The target is a bacterial SCP2 domain-containing protein.

Target sequence: MSLDALAEAVRGRAAGGPALDARVKFDLGADGFIVLDGTGPAPAVSIGDAPADVTLTMKAETLRRMVDGSLSPTMAYMTGKIKANGSLSVGMKLAALLDD

Starting minibinder sequence: SEEEKEEEKLVIQLLGLLILILIFGPRDPKARVEEFKKLVREFYKKYGKPKEKNMKAVEGFLRRYGLPEVIEELRKN

In silico complex, binder last:
Amino acid sequence: MSLDALAEAVRGRAAGGPALDARVKFDLGADGFIVLDGTGPAPAVSIGDAPADVTLTMKAETLRRMVDGSLSPTMAYMTGKIKANGSLSVGMKLAALLDD
Amino acid sequence: SEEEKEEEKLVIQLLGLLILILIFGPRDPKARVEEFKKLVREFYKKYGKPKEKNMKAVEGFLRRYGLPEVIEELRKN
């Protein structure tokens, strides 16, 4: 599966789910980056290392398996296939959520 | 401080993983709640329970998506 096809599949999954109001970067190592922008009226994807609220590092095969439903996010995490990192933008959103 | 930054990183990690469930997880609301509960339990096993202050951000996320059952799981222990 090409990087372009994987990015479109990620967009398709996001379009079928609840609105995210966040930008999610998939860091696929040597295979590159996919950024899912859920902050607009519909989810959008782009290829490349762009700013995001959270970065999730995984192999492209791991992302593909989550897209096609053969691997759940929880199982991917339990088996050590995902690393999650925040950015300054996520920190600012978290601060807003922490305020009472 | 350094301790506050490390705690923020753990919360951001958990929120990122919860977002993955919104994208790739079950569409059925009941099944999705169970997936959230499982992930939170596994996260606690690995990193321990976050401090009360940092739990507010996770609870805010969960309230935003209508998942009060997961909040109850987070408070258990």
């Amino acid at each position: 599966m090409s990087l372009d096809a994987l990015a479109e599949a990620v967009r398709g999954r996001a379009a079928g789910g609840p609105a995210l109001d966040a930008r999610v970067k998939f860091d696929l190592g040597a295979d590159g980056f996919i950024v899912l922008d859920g902050t607009g009226p519909a989810p959008a994807v782009s290829i490349g290392d762009a700013p995001a609220d959270v970065t999730l590092t995984m192999k492209a095969e791991t992302l593909r398996r989550m897209v096609d439903g053969s691997l759940s996010p929880t199982m991917a995490y339990m088996t050590g296939k995902i690393k999650a990192n925040g950015s300054l933008s996520v920190g600012m959103k978290l601060a807003a959520l922490l305020d009472d | 401080s350094e301790e506050e930054k490390e705690e923020e990183k753990l919360v951001i990690q958990l929120l990122g993983l919860l977002i993955l469930i919104l994208i790739f997880g079950p569409r059925d609301p009941k099944a999705r709640v169970e997936e959230f509960k499982k992930l939170v339990r596994e996260f606690y096993k690995k990193y321990g329970k976050p401090k009360e202050k940092n739990m507010k951000a996770v609870e805010g996320f969960l309230r935003r998506y209508g998942l009060p059952e997961v909040i109850e799981e987070l408070r258990k222990n």

Nothing here was measured in a binding experiment; all structures and outcomes are computed predictions.

What does L39I do in the binder's second helix?

The variant is predicted to bind about as well as the starting design, which remains the current lead. Isoleucine rests against target T74 and Y77 just as leucine does, though binder E35 loses a hydrogen bond to the T74 backbone.

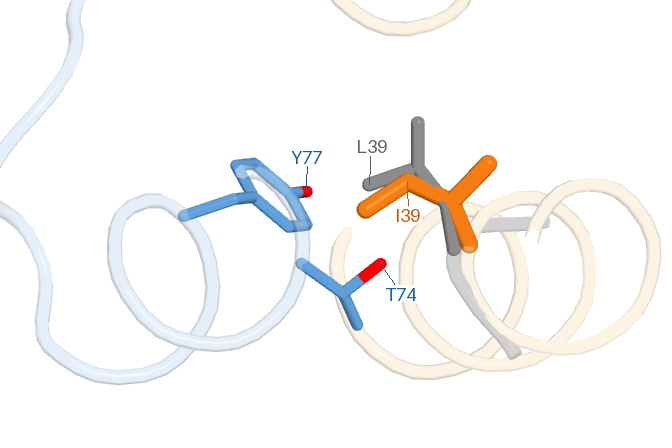
L39I beside target T74 and Y77, with the old side chain gray, the new one orange and target residues blue. Here and below, any dashes link polar atoms that lie close in one sampled model; a bond that most other predictions lack is treated as absent in the text.

What happens with F36A, in the same helix?

This variant is predicted to bind better, and it becomes the current lead. Neither the large ring nor the methyl group that replaces it makes lasting contact with the target, so contacts at this position do not explain the gain.

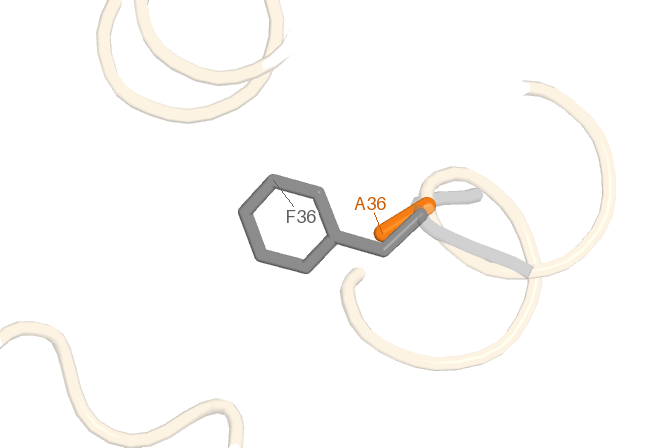
F36A, with no target residue near enough to be drawn.

How does Q13E/I23L, in the first helix, compare?

Predicted binding is essentially unchanged, and neither mutation is kept. Glutamate stays against target A84 and adds a hydrogen bond to Y77. Leucine keeps the backbone hydrogen bond to target R13 and the packing on L20 and L36, but leans on A14 in place of R13. Binder L22 also loses touch with target L20, so gains and losses may cancel.

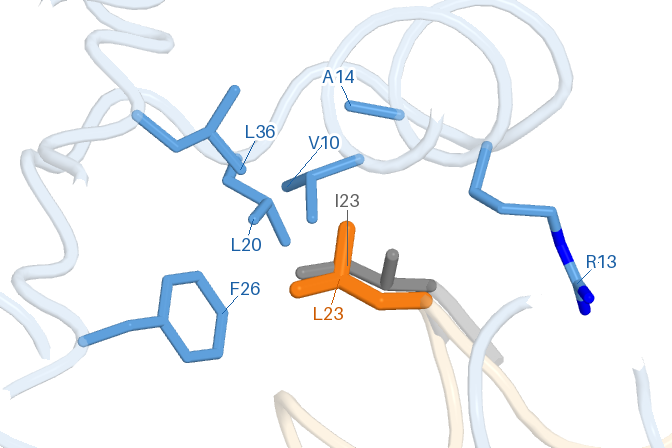
I23L among target V10, R13, A14, L20, F26 and L36.

What is the effect of E35A in the second helix?

It is predicted to bind about as well as the current lead, which stays. Glutamate hydrogen bonds to target S72 and T74, whereas alanine only grazes T74, and binder F24 loses contact with target V10. Those hydrogen bonds may be worth little overall, perhaps because water can satisfy the same groups.

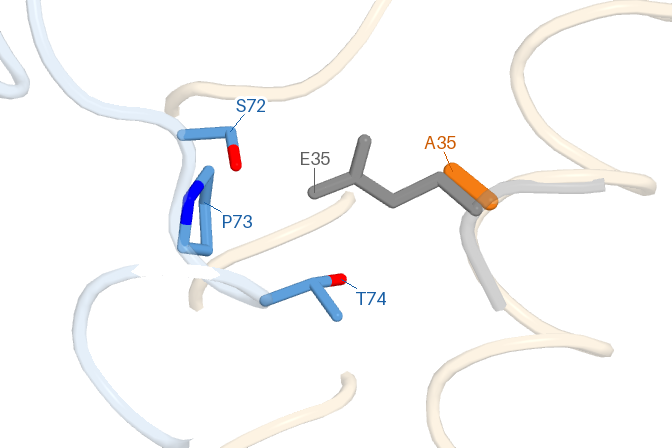
E35A beside target S72, P73 and T74.

And R64V, in the third helix?

This variant is predicted to bind worse and is dropped. Arginine forms a salt bridge with target D21, while the short, uncharged valine only brushes target L97. Losing the charge pair is the likely cost.

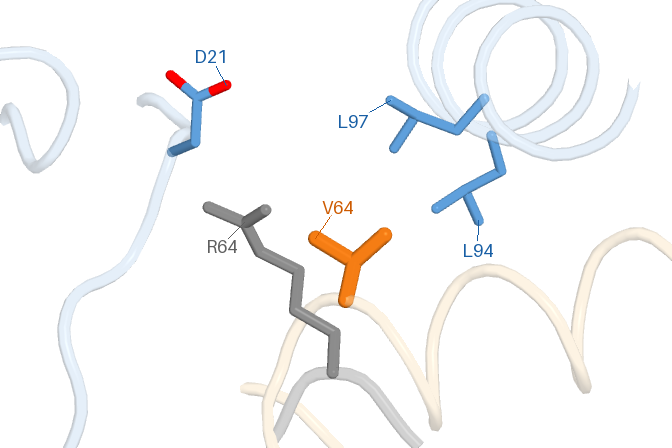
R64V with target D21, L94 and L97.

What if two arginines become lysines, in R27K/R64K?

Predicted binding holds level, and the current lead keeps its arginines. Binder K64 preserves the salt bridge with target D21, suggesting that positive charge is what counts there. In the loop after the first helix, K27 loses arginine's hydrogen bond to the backbone of target R13 and still sits near that residue's like charge.

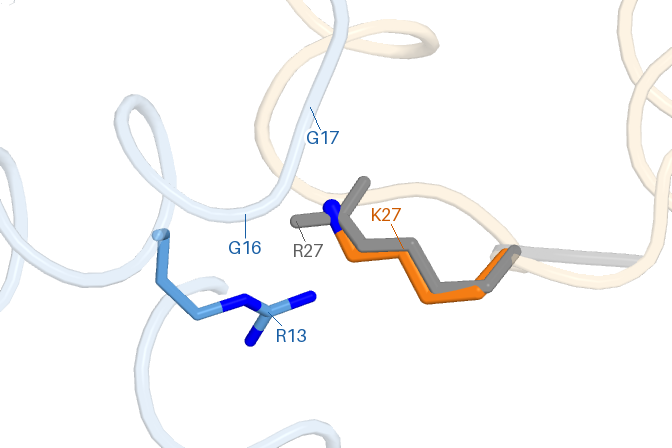
R27K near target R13, G16 and G17.

How does L22D/F24A fare at the end of the first helix?

It is predicted to bind worse and is set aside. Binder F24 touches target V10, R13, F26, L63, M66, V67 and P73, a largely hydrophobic pocket, while alanine reaches only M66. Aspartate gives up leucine's packing on target P18 and L20. Hydrogen bonds from binder positions 24 and 27 to target R13 also disappear. Lost nonpolar packing is a plausible cause, but the two mutations cannot be judged separately.

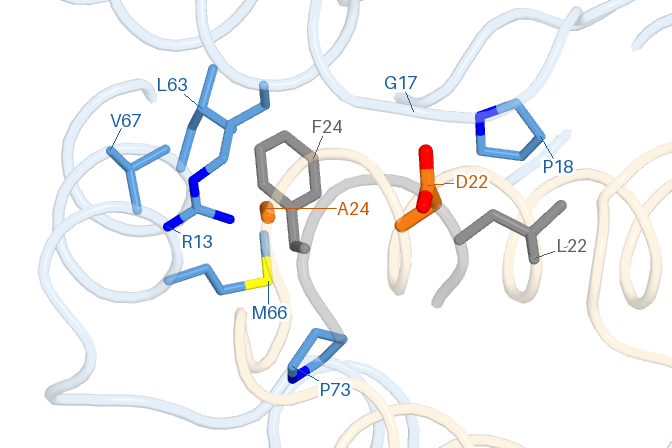
L22D/F24A with target R13, G17, P18, L63, M66, V67 and P73.

What does L39V do in the second helix?

The prediction shows no real change in binding, so leucine stays. The shorter valine touches target T74 but no longer Y77, and binder E35 loses hydrogen bonds to target S72 and the T74 backbone. Together with L39I, this suggests that the position accepts several branched hydrophobic side chains.

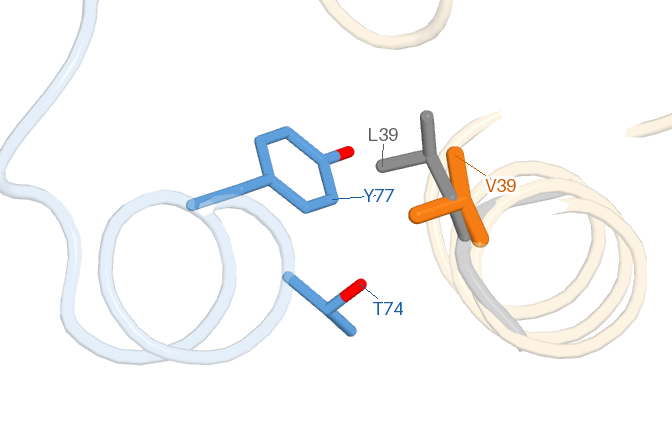
L39V beside target T74 and Y77.

What comes of Q13L/Y65F, spanning the first and third helices?

The pair is predicted to bind much like the current lead and is not carried forward. Leucine lies against target A84, as glutamine does. Phenylalanine keeps the ring packing on target P18 and L20 and adds A19, but has no hydroxyl to hydrogen bond with the backbone of A19 and L20. The ring may matter more than those bonds.

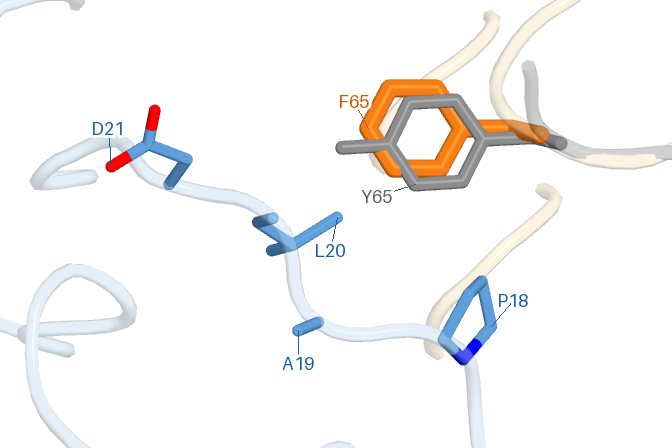
Y65F against target P18, A19, L20 and D21.

How does F24L/N54T compare?

Predicted binding is about the same, and the current lead stands. At the end of the first helix, leucine keeps the backbone hydrogen bond to target R13 and packs against R13 and M66, leaving the rest of the pocket untouched. Position 54, in the third helix, has no consistent target contact either way. A medium-sized hydrophobic residue may suffice at 24, though F24L is not tested alone.

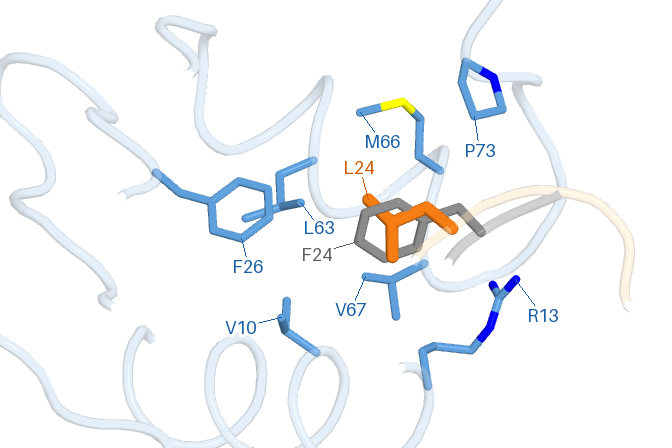
F24L among target V10, R13, F26, L63, M66, V67 and P73.

What happens with Q13M/R32P?

This variant is predicted to bind far worse and is discarded. Methionine keeps the contact with target A84. Binder R32, in the second helix, only skims target P18, and proline loses even that. Nearby, binder R27 loses its hydrogen bond to the target R13 backbone. Proline lacks a backbone NH and may distort the helix and preceding loop, but its effect is not isolated from that of Q13M.

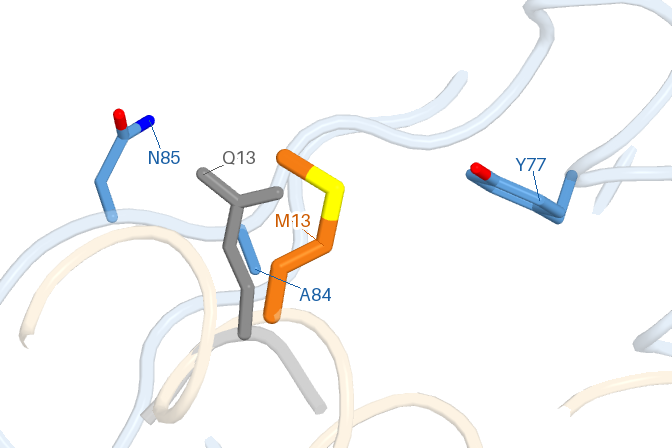
Q13M near target Y77, A84 and N85.

What about E35D/Y65F?

The combination is predicted to bind worse, so neither mutation is kept. The shorter aspartate still hydrogen bonds to target T74 but loses glutamate's other contacts with T74 and S72. Phenylalanine again gives up the bonds to the backbone of target A19 and L20. Since E35A and Q13L/Y65F each make little difference, the cost may come from weakening both sites together, or from aspartate's poor fit in helices.

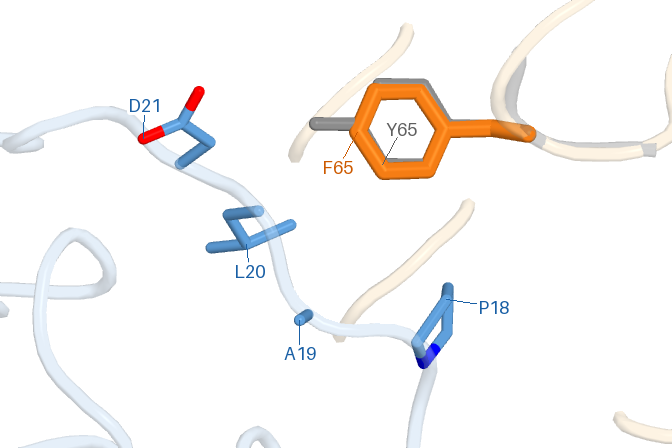
Y65F, from E35D/Y65F, beside target P18, A19, L20 and D21.

What does Q13L/A57V do?

It is predicted to bind better and becomes the current lead, with both mutations joining F36A. Leucine retains the contact with target A84. In the third helix, alanine hardly reaches target L97 and L98, whereas the larger valine settles against A95. That added nonpolar packing may help, especially as Q13L brings no gain alongside Y65F, but neither mutation is tested alone.

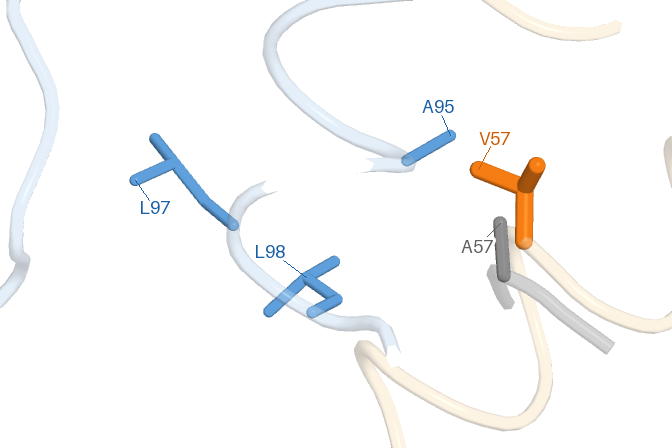
A57V with target A95, L97 and L98.

Does G60A, one turn further along the third helix, change anything?

Predicted binding stays about level, and glycine is retained. Glycine makes only glancing contact with target L98, while alanine's methyl group meets A96. Elsewhere, binder R27 gains contact with target G16 and binder E35 loses its hydrogen bond to target S72. An extra contact need not bring a net gain.

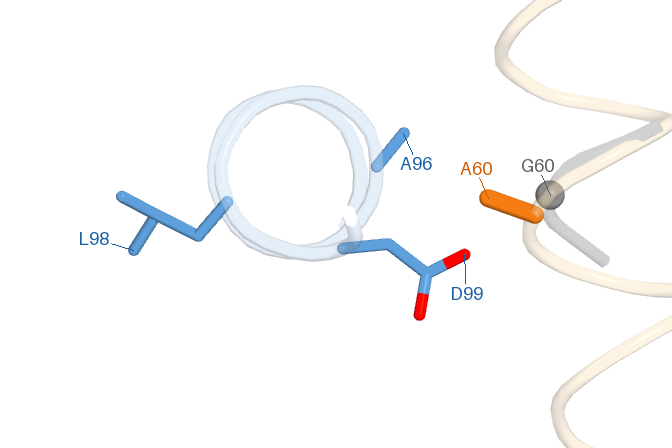
G60A near target A96, L98 and D99.

How does E8L fare, early in the first helix?

The variant is predicted to bind worse and is left behind. Both side chains lie against target L88, so the contacts do not account for the loss. Glutamate may simply suit a partly exposed site better.

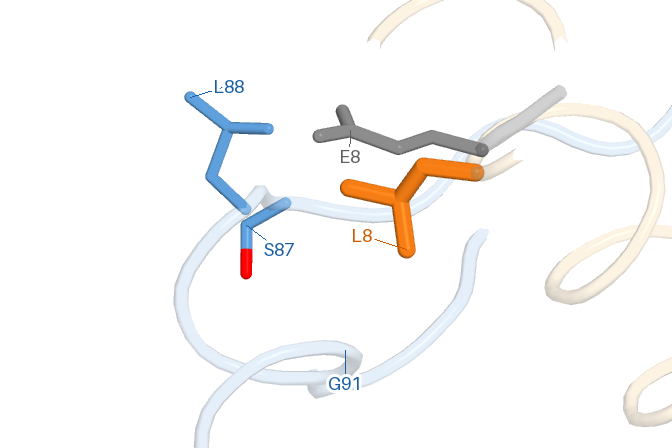
E8L beside target S87, L88 and G91.

What is the effect of L17V in the first helix?

This variant is predicted to bind better and takes over as the current lead. Leucine touches target Y77 and I82, while the smaller valine touches P73 and Y77. Binder L13 now also reaches target Y77 and I82, although binder E35 loses its bond to target S72 and binder L39 loses contact with T74. Trimming one side chain may let its neighbor a turn away fit more closely.

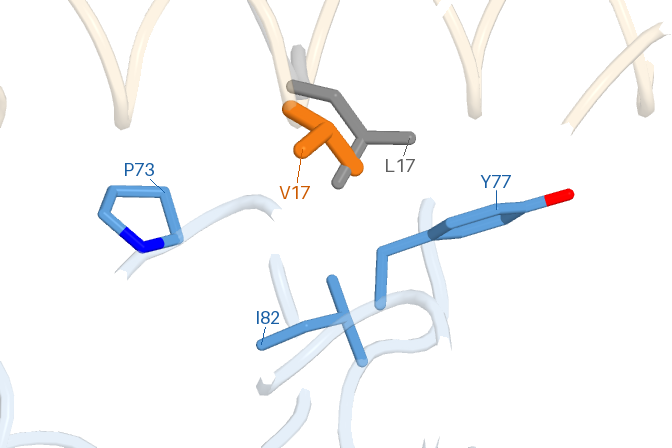
L17V with target P73, Y77 and I82.

Which design ranks highest overall?

It is Q13L/L17V/F36A/A57V, which is predicted to bind far better than the starting design, with a confidently modelled interface.

Final sequence: SEEEKEEEKLVILLLGVLILILIFGPRDPKARVEEAKKLVREFYKKYGKPKEKNMKVVEGFLRRYGLPEVIEELRKN

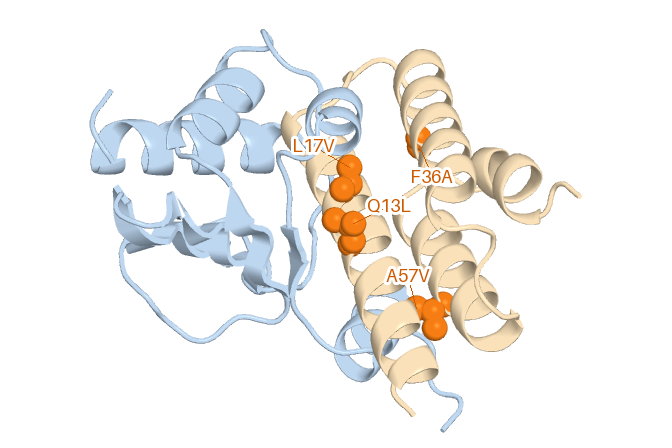
The final complex, with the target pale blue, the binder pale orange and the side chains of Q13L/L17V/F36A/A57V as orange spheres.

What does this target want from a binder?

The predictions favor a hydrophobic face along the first helix. Binder L20 and F24 occupy the region around target F26 and M66, L22 and I23 meet target L20, and I12 covers target A84 to S87. Leucine at 13 with a compact valine at 17 suits the surface around target P73, Y77 and I82. From the second helix, L39, F43 and Y47 surround target Y77, and alanine is preferred to phenylalanine at 36.

In the third helix, the predictions favor a positive side chain at 64 for target D21 and accept either tyrosine or phenylalanine at 65 against target P18 and L20. Nonpolar V57 and F61 complete the interface, ending up against target G91, L94 and A95.

The predictions argue against losing the charge at 64, putting leucine at 8, or stripping hydrophobic bulk from 22 and 24 together. They also disfavor E35D/Y65F and, most strongly, Q13M/R32P, where the helical proline is the likelier cause.